The target is an AlpA family phage regulatory protein from Betaproteobacteria.

Target sequence: MEHKPIDFDKLSDDAFVREADLVRSRRRTAAAPVLPFSSPTLWRLVARRAFPQPHRLAGRITAWNVGEVRAWLRDTRSSDPRRCKAKGR

Starting nanobody, numbered sequentially along its chain: QVQLQESGGGLVQAGGSLRLSCAASGSISSDLTITWYRQAPGKQREWVATMETGLPPDYASSVEGRFTLSRDNAKNTVYLQMNSLKPEDTAVYYCNLFQDIRLYWGQGTQVTVSS

Structure prediction before any mutation:
Amino acid sequence: MEHKPIDFDKLSDDAFVREADLVRSRRRTAAAPVLPFSSPTLWRLVARRAFPQPHRLAGRITAWNVGEVRAWLRDTRSSDPRRCKAKGR
Amino acid sequence: QVQLQESGGGLVQAGGSLRLSCAASGSISSDLTITWYRQAPGKQREWVATMETGLPPDYASSVEGRFTLSRDNAKNTVYLQMNSLKPEDTAVYYCNLFQDIRLYWGQGTQVTVSS
Repeated sequence: MEHKPIDFDKLSDDAFVREADLVRSRRRTAAAPVLPFSSPTLWRLVARRAFPQPHRLAGRITAWNVGEVRAWLRDTRSSDPRRCKAKGR
Repeated sequence: QVQLQESGGGLVQAGGSLRLSCAASGSISSDLTITWYRQAPGKQREWVATMETGLPPDYASSVEGRFTLSRDNAKNTVYLQMNSLKPEDTAVYYCNLFQDIRLYWGQGTQVTVSS
């Protein structure tokens, strides 16, 4: 509640983001989150190794590498060479 | 492979109702996430509502109490019932499906709410 959502598209690939920056948070209702699914789904995918694993940063902070998340998004959104958002599909 | 088609948009007066449909064709998983987004010209895309297998539906605060998600499994279709529409609800509404570690998008359907 204390900060606005970060602009994921402006971050470097070396940056790290927290769960609240990736999935829908009850405190951030206006902007579309990076991922379409909820926190329970995020953690289920992590457990199955179907989403990038989080990193433990100094002081036990759980965070995700932006470059790894971007790579995951590319792989999941465009597995069809004709792109998943093509009109008329 | 899955194809999504939104429908049900149109022009409606403030206070009116519309029901949007997101129909999925192809192989549909029993474990999926359907999300509605909307985007007005010149504005950032906004999250509207999400239905996930095994979880209750969730809504953005701006639409809670006015919009309701439902699903017809026999038709592989998710509905967004939009009541008490306001001019601020004017946007193109997009359906997103996440299943089997794949993201699918529909083309969008225009909703216009006149004052």

All structures here are computed rather than measured, so every effect on binding is a prediction.

## Trial 1: L103->H

After L103->H, the predicted affinity for the target is far lower than that of the starting design, which serves as the reference. In the binder's CDR3, L103 rests against target P36 and R77 and forms a backbone hydrogen bond with T76. Histidine's rigid, polar ring may fit this site poorly, but the variant cannot be placed reliably, so its contacts are unknown.

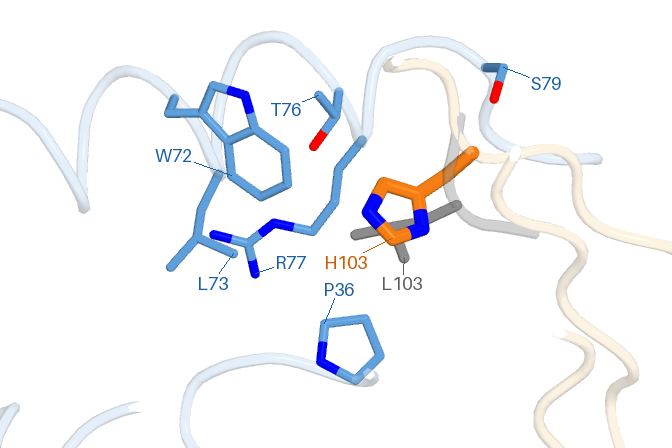
L103->H near target P36, T76 and R77, with the old side chain gray, the new one orange and target residues blue. Dashes in these pictures mark polar contacts in a single prediction; the text counts only contacts that most of the models share.

## Trial 2: D58->Y

Introduced into the reference, D58->Y produces a large predicted loss in binding. D58, in CDR2, only grazes target R24, and the variant has no dependable pose. So light a contact hardly explains the result, although removing a negative charge near an arginine could contribute.

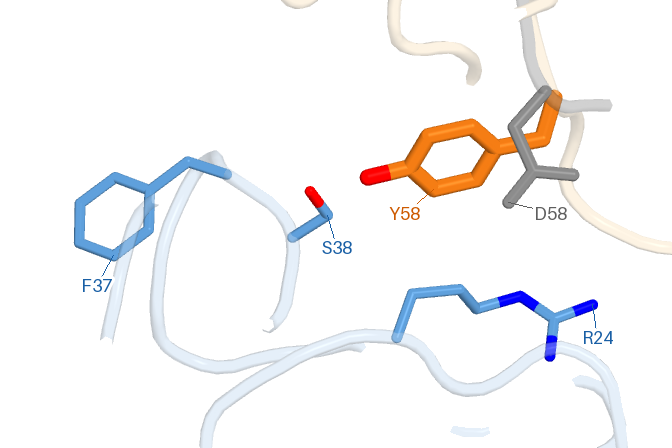
D58->Y with target R24, F37 and S38.

## Trial 3: L55->P and L103->V

Given L55->P and L103->V, modeled binding drops sharply. The reference uses L55, in CDR2, to cover target P40, while L103 lies against P36 and R77. Proline restricts the backbone and valine shortens the side chain's reach, but with two mutations and no reliable pose, the loss cannot be assigned to either.

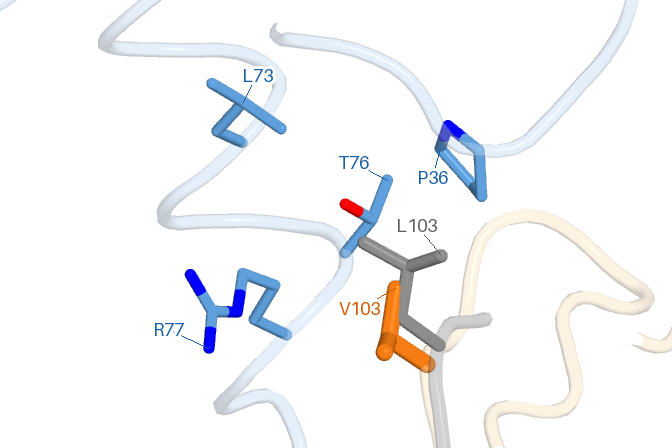
L103->V overlaid on the reference pose, with target P36, T76 and R77.

## Trial 4: R102->T

Of the reference and the R102->T variant, the better predicted binder is the reference, by a wide margin. R102, in CDR3, donates a hydrogen bond to target S79, and the variant finds no convincing placement. Threonine is short and neutral, which suggests that length, positive charge or both matter here.

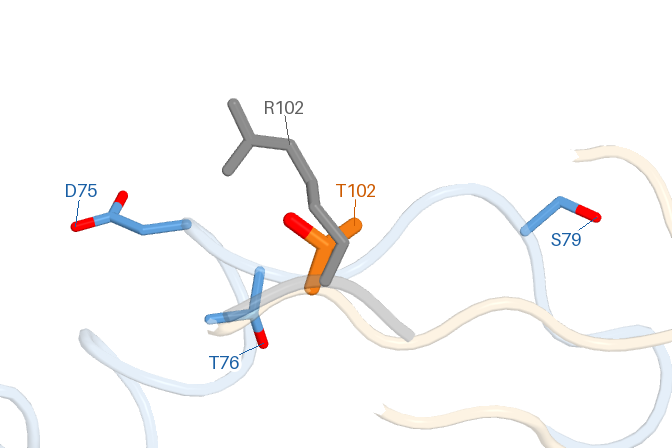
R102->T with target D75, T76 and S79.

## Trial 5: L55->I and F98->H

The binder bearing L55->I and F98->H is predicted to stick far less well than the reference. F98, in CDR3, sits in a hydrophobic patch formed by target F37, L45 and W72, where a polar histidine would plausibly be unwelcome. Isoleucine may also meet P40 differently from leucine, however, and the variant's pose is too uncertain to separate the effects.

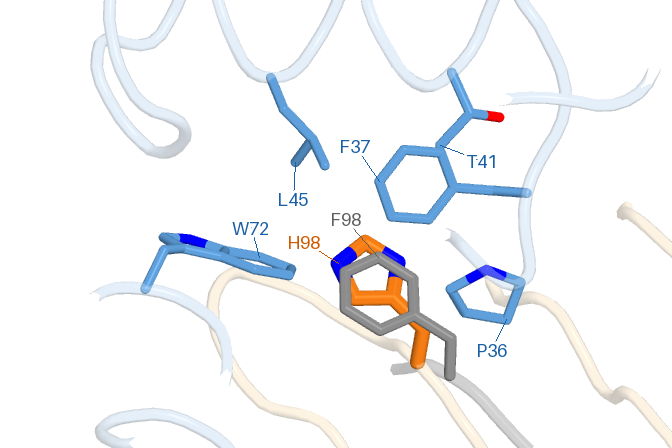
F98->H with target F37, L45 and W72.

## Trial 6: T33->I and E52->S

After T33->I and E52->S, the computed affinity is much lower. T33, in CDR1, leans on target F37. E52, in CDR2, contacts F37 and S38 and hydrogen bonds to T41 and to both the backbone and side chain of S38. Serine is probably too short to sustain this network, and isoleucine adds bulk beside it, but no trustworthy pose emerges to confirm either idea.

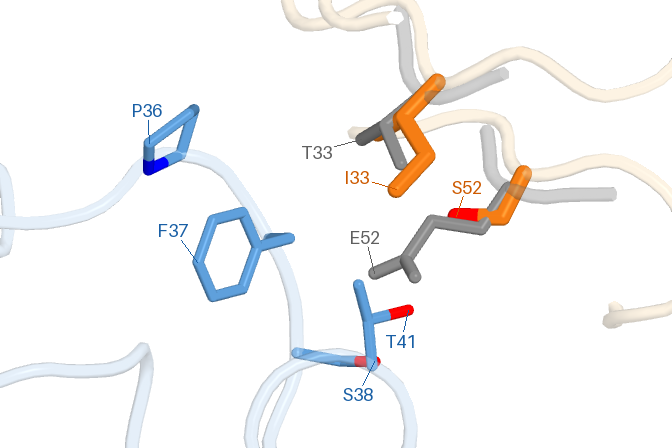
T33->I and E52->S overlaid on the reference pose, with target F37, S38 and T41.

## Trial 7: T33->W and E52->Y

Placed in the reference, T33->W and E52->Y produce a large loss in predicted binding. Two aromatic rings might crowd target F37, and tyrosine lacks the carboxylate that engages S38 and T41. The variant again has no settled pose, so the individual contributions remain unresolved.

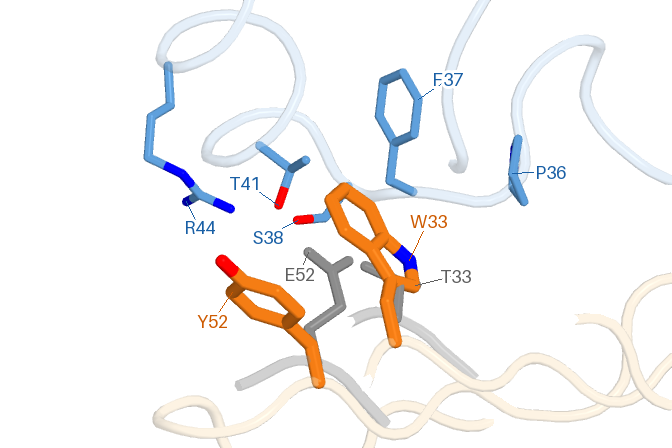
T33->W and E52->Y overlaid on the reference pose, with target F37, S38 and T41.

## Trial 8: L103->R

Given L103->R, predicted binding rises greatly, and the variant becomes the reference. Leucine's packing against target P36 and R77 gives way to arginine's against W72, L73 and T76. The backbone bond to T76 persists, joined by another to S78 and by hydrogen bonds to the T76 side chain and the backbones of L73 and R89. Binder R102 also gains a bond to the backbone of D75.

Arginine combines a long stem that can pack with a tip carrying several hydrogen bond donors. This pairing appears to suit the target's helix end well enough to outweigh the nearby positive charge of R77.

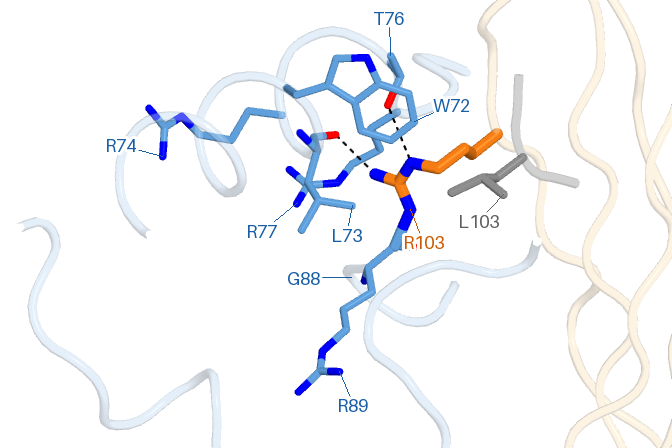
L103->R with target W72, L73, T76, R77 and R89.

## Trial 9: D58->N

Between the new reference and the D58->N variant, the reference is by far the better predicted binder. In this reference, D58 lies against target R24 and forms a salt bridge with it. Asparagine keeps nearly the same shape without the charge, so although the variant cannot be positioned with confidence, the lost attraction is the likely cause.

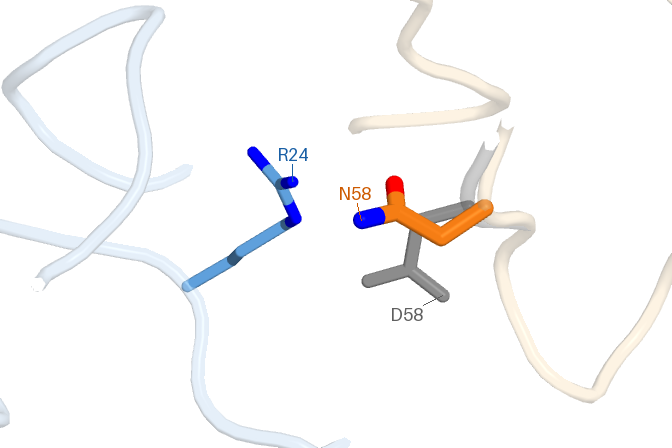
D58->N overlaid on the reference pose, with target R24.

## Trial 10: I34->L and R102->K

The binder bearing I34->L and R102->K is predicted to stick better than the reference, and both mutations are carried forward. Position 34, in CDR1, makes no lasting target contact with either side chain. R102 hydrogen bonds to the backbones of target D75 and R77, whereas lysine keeps the D75 bond and settles against T76. The gain could reflect this packing or an indirect effect of L34, since neither mutation is tested alone.

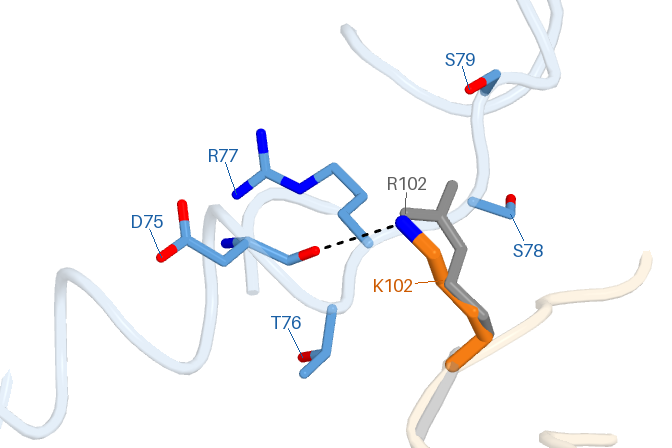
R102->K with target D75, T76 and R77.

## Trial 11: T33->V and K102->R

After T33->V and K102->R, the modeled affinity is far lower. The reference contacts at stake are T33 with target F37 and K102 with D75 and T76, and the variant yields no credible pose. Arginine has already been accommodated at 102, which casts suspicion on the loss of the T33 hydroxyl, though the known contacts do not show why it would matter.

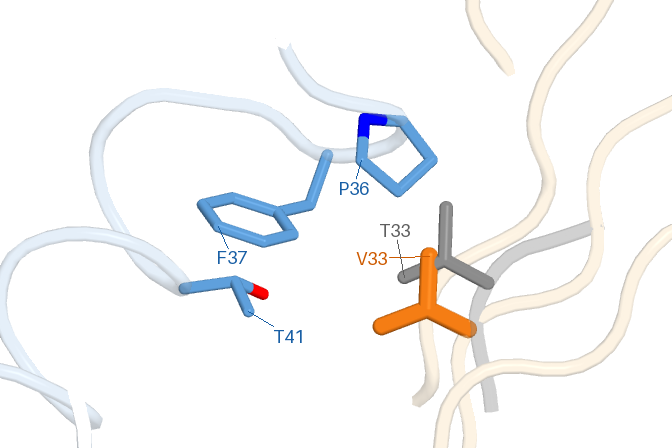
T33->V with target P36, F37 and T41.

## Trial 12: N96->R

Introduced into the reference, N96->R produces a loss in predicted binding. N96, at the base of CDR3, only brushes target P36, while arginine hydrogen bonds to the backbone of R89. Binder F98 and R103 gain packing on P36, and Y94 on A86. However, binder T35 loses its bond to the P36 backbone, and packing of E52 on S38 and D58 on R24 disappears. The larger residue seems to shift the interface at a net cost.

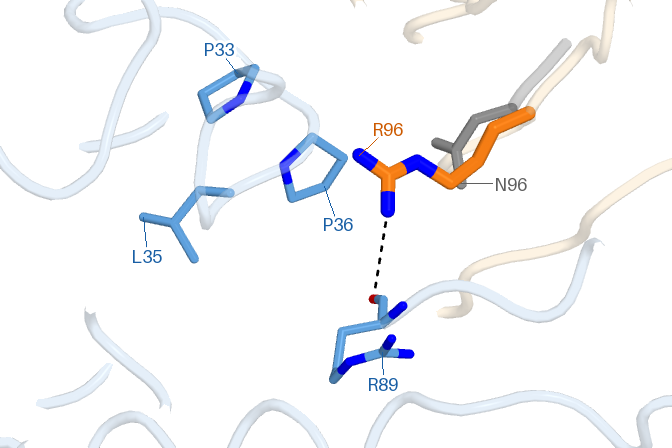
N96->R with target P36 and R89.

## Trial 13: I101->V and K102->R

Given I101->V and K102->R, computed binding stays about level, and the reference is retained. In CDR3, I101 touches target A50, whereas valine touches W72, exchanging one hydrophobic contact for another. Arginine preserves the bond to the D75 backbone but lacks lysine's packing on T76. Either long, positive residue appears workable at 102, strengthening the suspicion about T33->V.

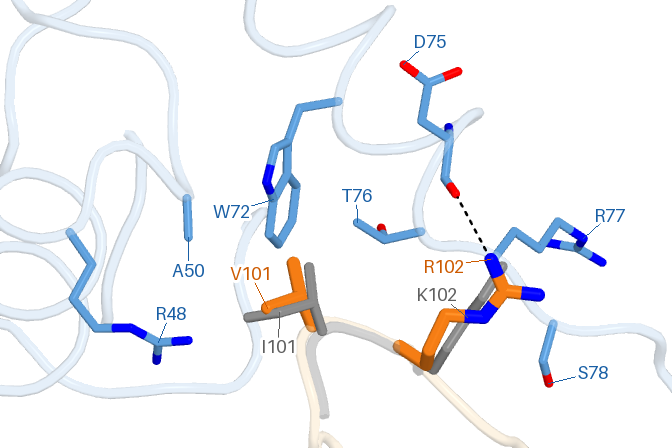
I101->V and K102->R with target A50, W72, D75 and T76.

## Trial 14: D31->E and L55->M

Of the reference and the variant with D31->E and L55->M, neither is clearly the better predicted binder. D31, in CDR1, has no persistent contact in the reference, while the longer glutamate forms a salt bridge with target R44. Methionine keeps leucine's contact with P40 and extends to S38, but binder E52 loses its packing there. These gains and losses may cancel, and neither mutation is kept.

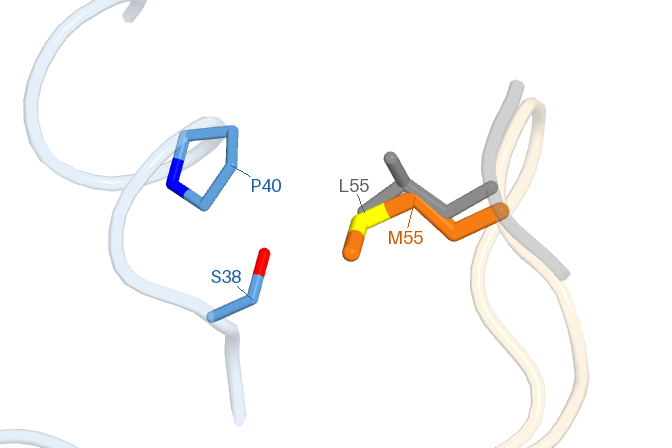
L55->M with target S38 and P40.

## Trial 15: D31->E

The binder bearing D31->E alone is expected to stick about as well as the reference, which stays in place. Where aspartate has no stable partner, glutamate now merely skims target R44 and R48, and binder framework residue R45 gains contact with A86. The salt bridge of the previous trial does not recur, suggesting that it is too unsteady to anchor the binder.

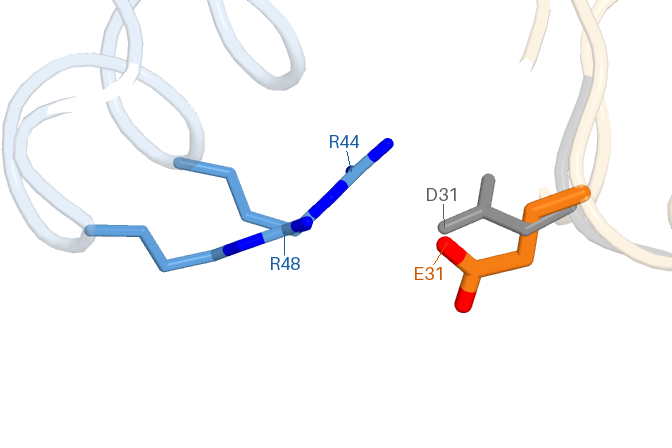
D31->E with target R44 and R48.

## Trial 16: L32->Y and L55->M

After L32->Y and L55->M, the predicted affinity is essentially the same, and neither is adopted. Position 32, in CDR1, remains without a consistent target contact. Methionine again adds target S38 to the P40 contact, and binder R45 gains a hydrogen bond to the K87 backbone, but E52 loses packing on F37 and S38. Both methionine variants thus hint that positions 55 and 52 compete for the same surface.

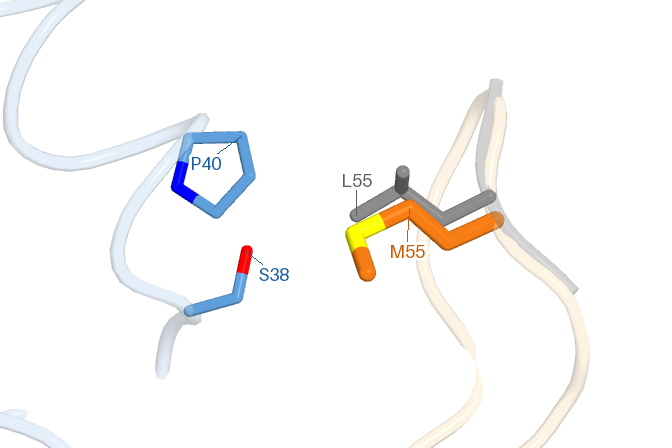
L55->M with target S38 and P40.

## Trial 17: R103->S

Placed in the reference, R103->S produces a large loss in modeled binding. Serine retains the backbone-to-backbone bonds with target T76 and S78, but loses the packing on L73 and T76 and the other hydrogen bonds to L73, T76 and R89. Binder F98 gains contact with P36, and two like-charge approaches vanish, binder R103 to target R77 and binder R45 to target R89. These changes do not compensate, which points to the arginine side chain as the source of the advantage.

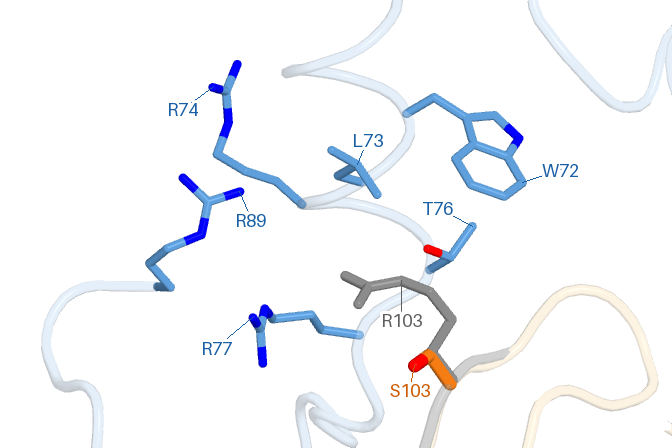
R103->S with target L73, T76, R77 and R89.

## Trial 18: K102->D

Given K102->D, predicted binding drops steeply. Lysine bonds to the backbone of target D75 and lies against T76, while the variant has no well-defined pose. Aspartate is short, cannot donate that bond and may be repelled by D75. Together with R102->T, this supports a need for a long, positive side chain.

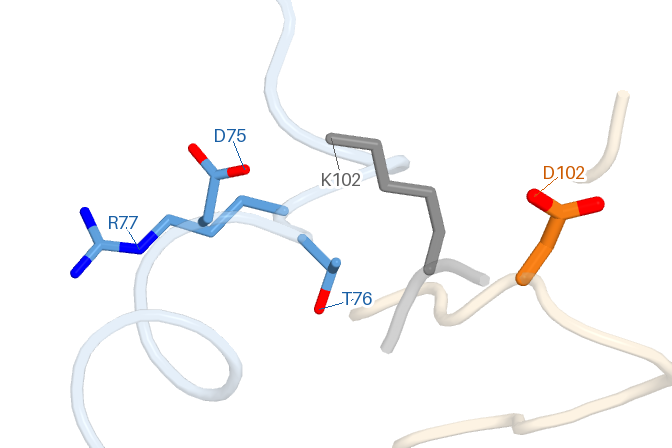
K102->D with target D75, T76 and R77.

## Trial 19: D58->Q and R103->T

Between the reference and the variant with D58->Q and R103->T, the reference is much the better predicted binder. Glutamine replaces the salt bridge and packing at target R24 with a hydrogen bond. Threonine, like serine, keeps only the backbone bonds to T76 and S78. The same like-charge approaches vanish and binder F98 again gains P36, while E52 loses packing on S38. Both mutations resemble earlier losses, so both may contribute.

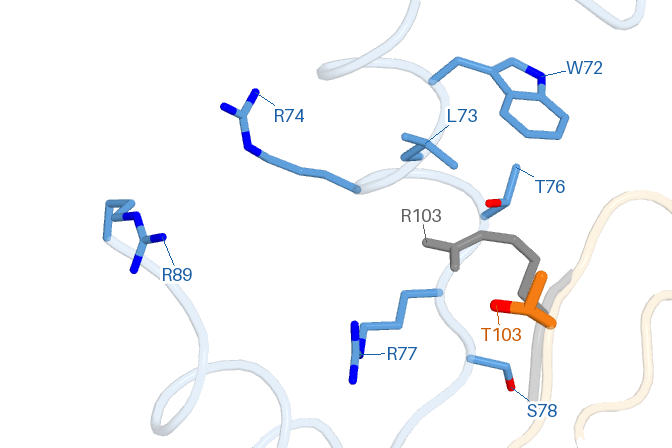
R103->T with target L73, T76, S78 and R89.

## The final design and the target's preferences

The best design is the reference from trial 10, carrying I34->L, R102->K and L103->R. It is predicted to bind far better than the starting design, with moderate confidence in the modeled interface.

Final sequence: QVQLQESGGGLVQAGGSLRLSCAASGSISSDLTLTWYRQAPGKQREWVATMETGLPPDYASSVEGRFTLSRDNAKNTVYLQMNSLKPEDTAVYYCNLFQDIKRYWGQGTQVTVSS

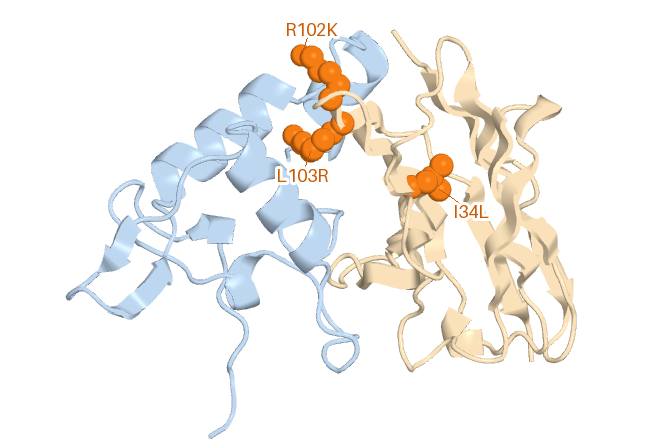
The final complex, with the target pale blue, the binder pale orange and side chains that differ from the start as orange spheres.

The predictions most clearly favor arginine at binder position 103, where it packs and hydrogen bonds around target L73 and T76. Beside it, they favor lysine or arginine at 102 to meet the D75 backbone, and in CDR2 a negatively charged aspartate at 58 opposite target R24.

On the weaker evidence of paired mutations, they favor keeping the hydrophobic F98 against target F37, L45 and W72, the small T33 against F37, and the E52 carboxylate at S38 and T41, which in the final model also forms a salt bridge with R24. Binder positions 31, 32 and 101 tolerate the substitutions tried, and 55 accepts leucine or methionine over target P40, without a net gain. The changes to avoid, by these predictions, are short side chains or histidine at 103, short neutral or acidic residues at 102, loss of the charge at 58, and arginine at 96, whose new contacts come at the expense of established ones.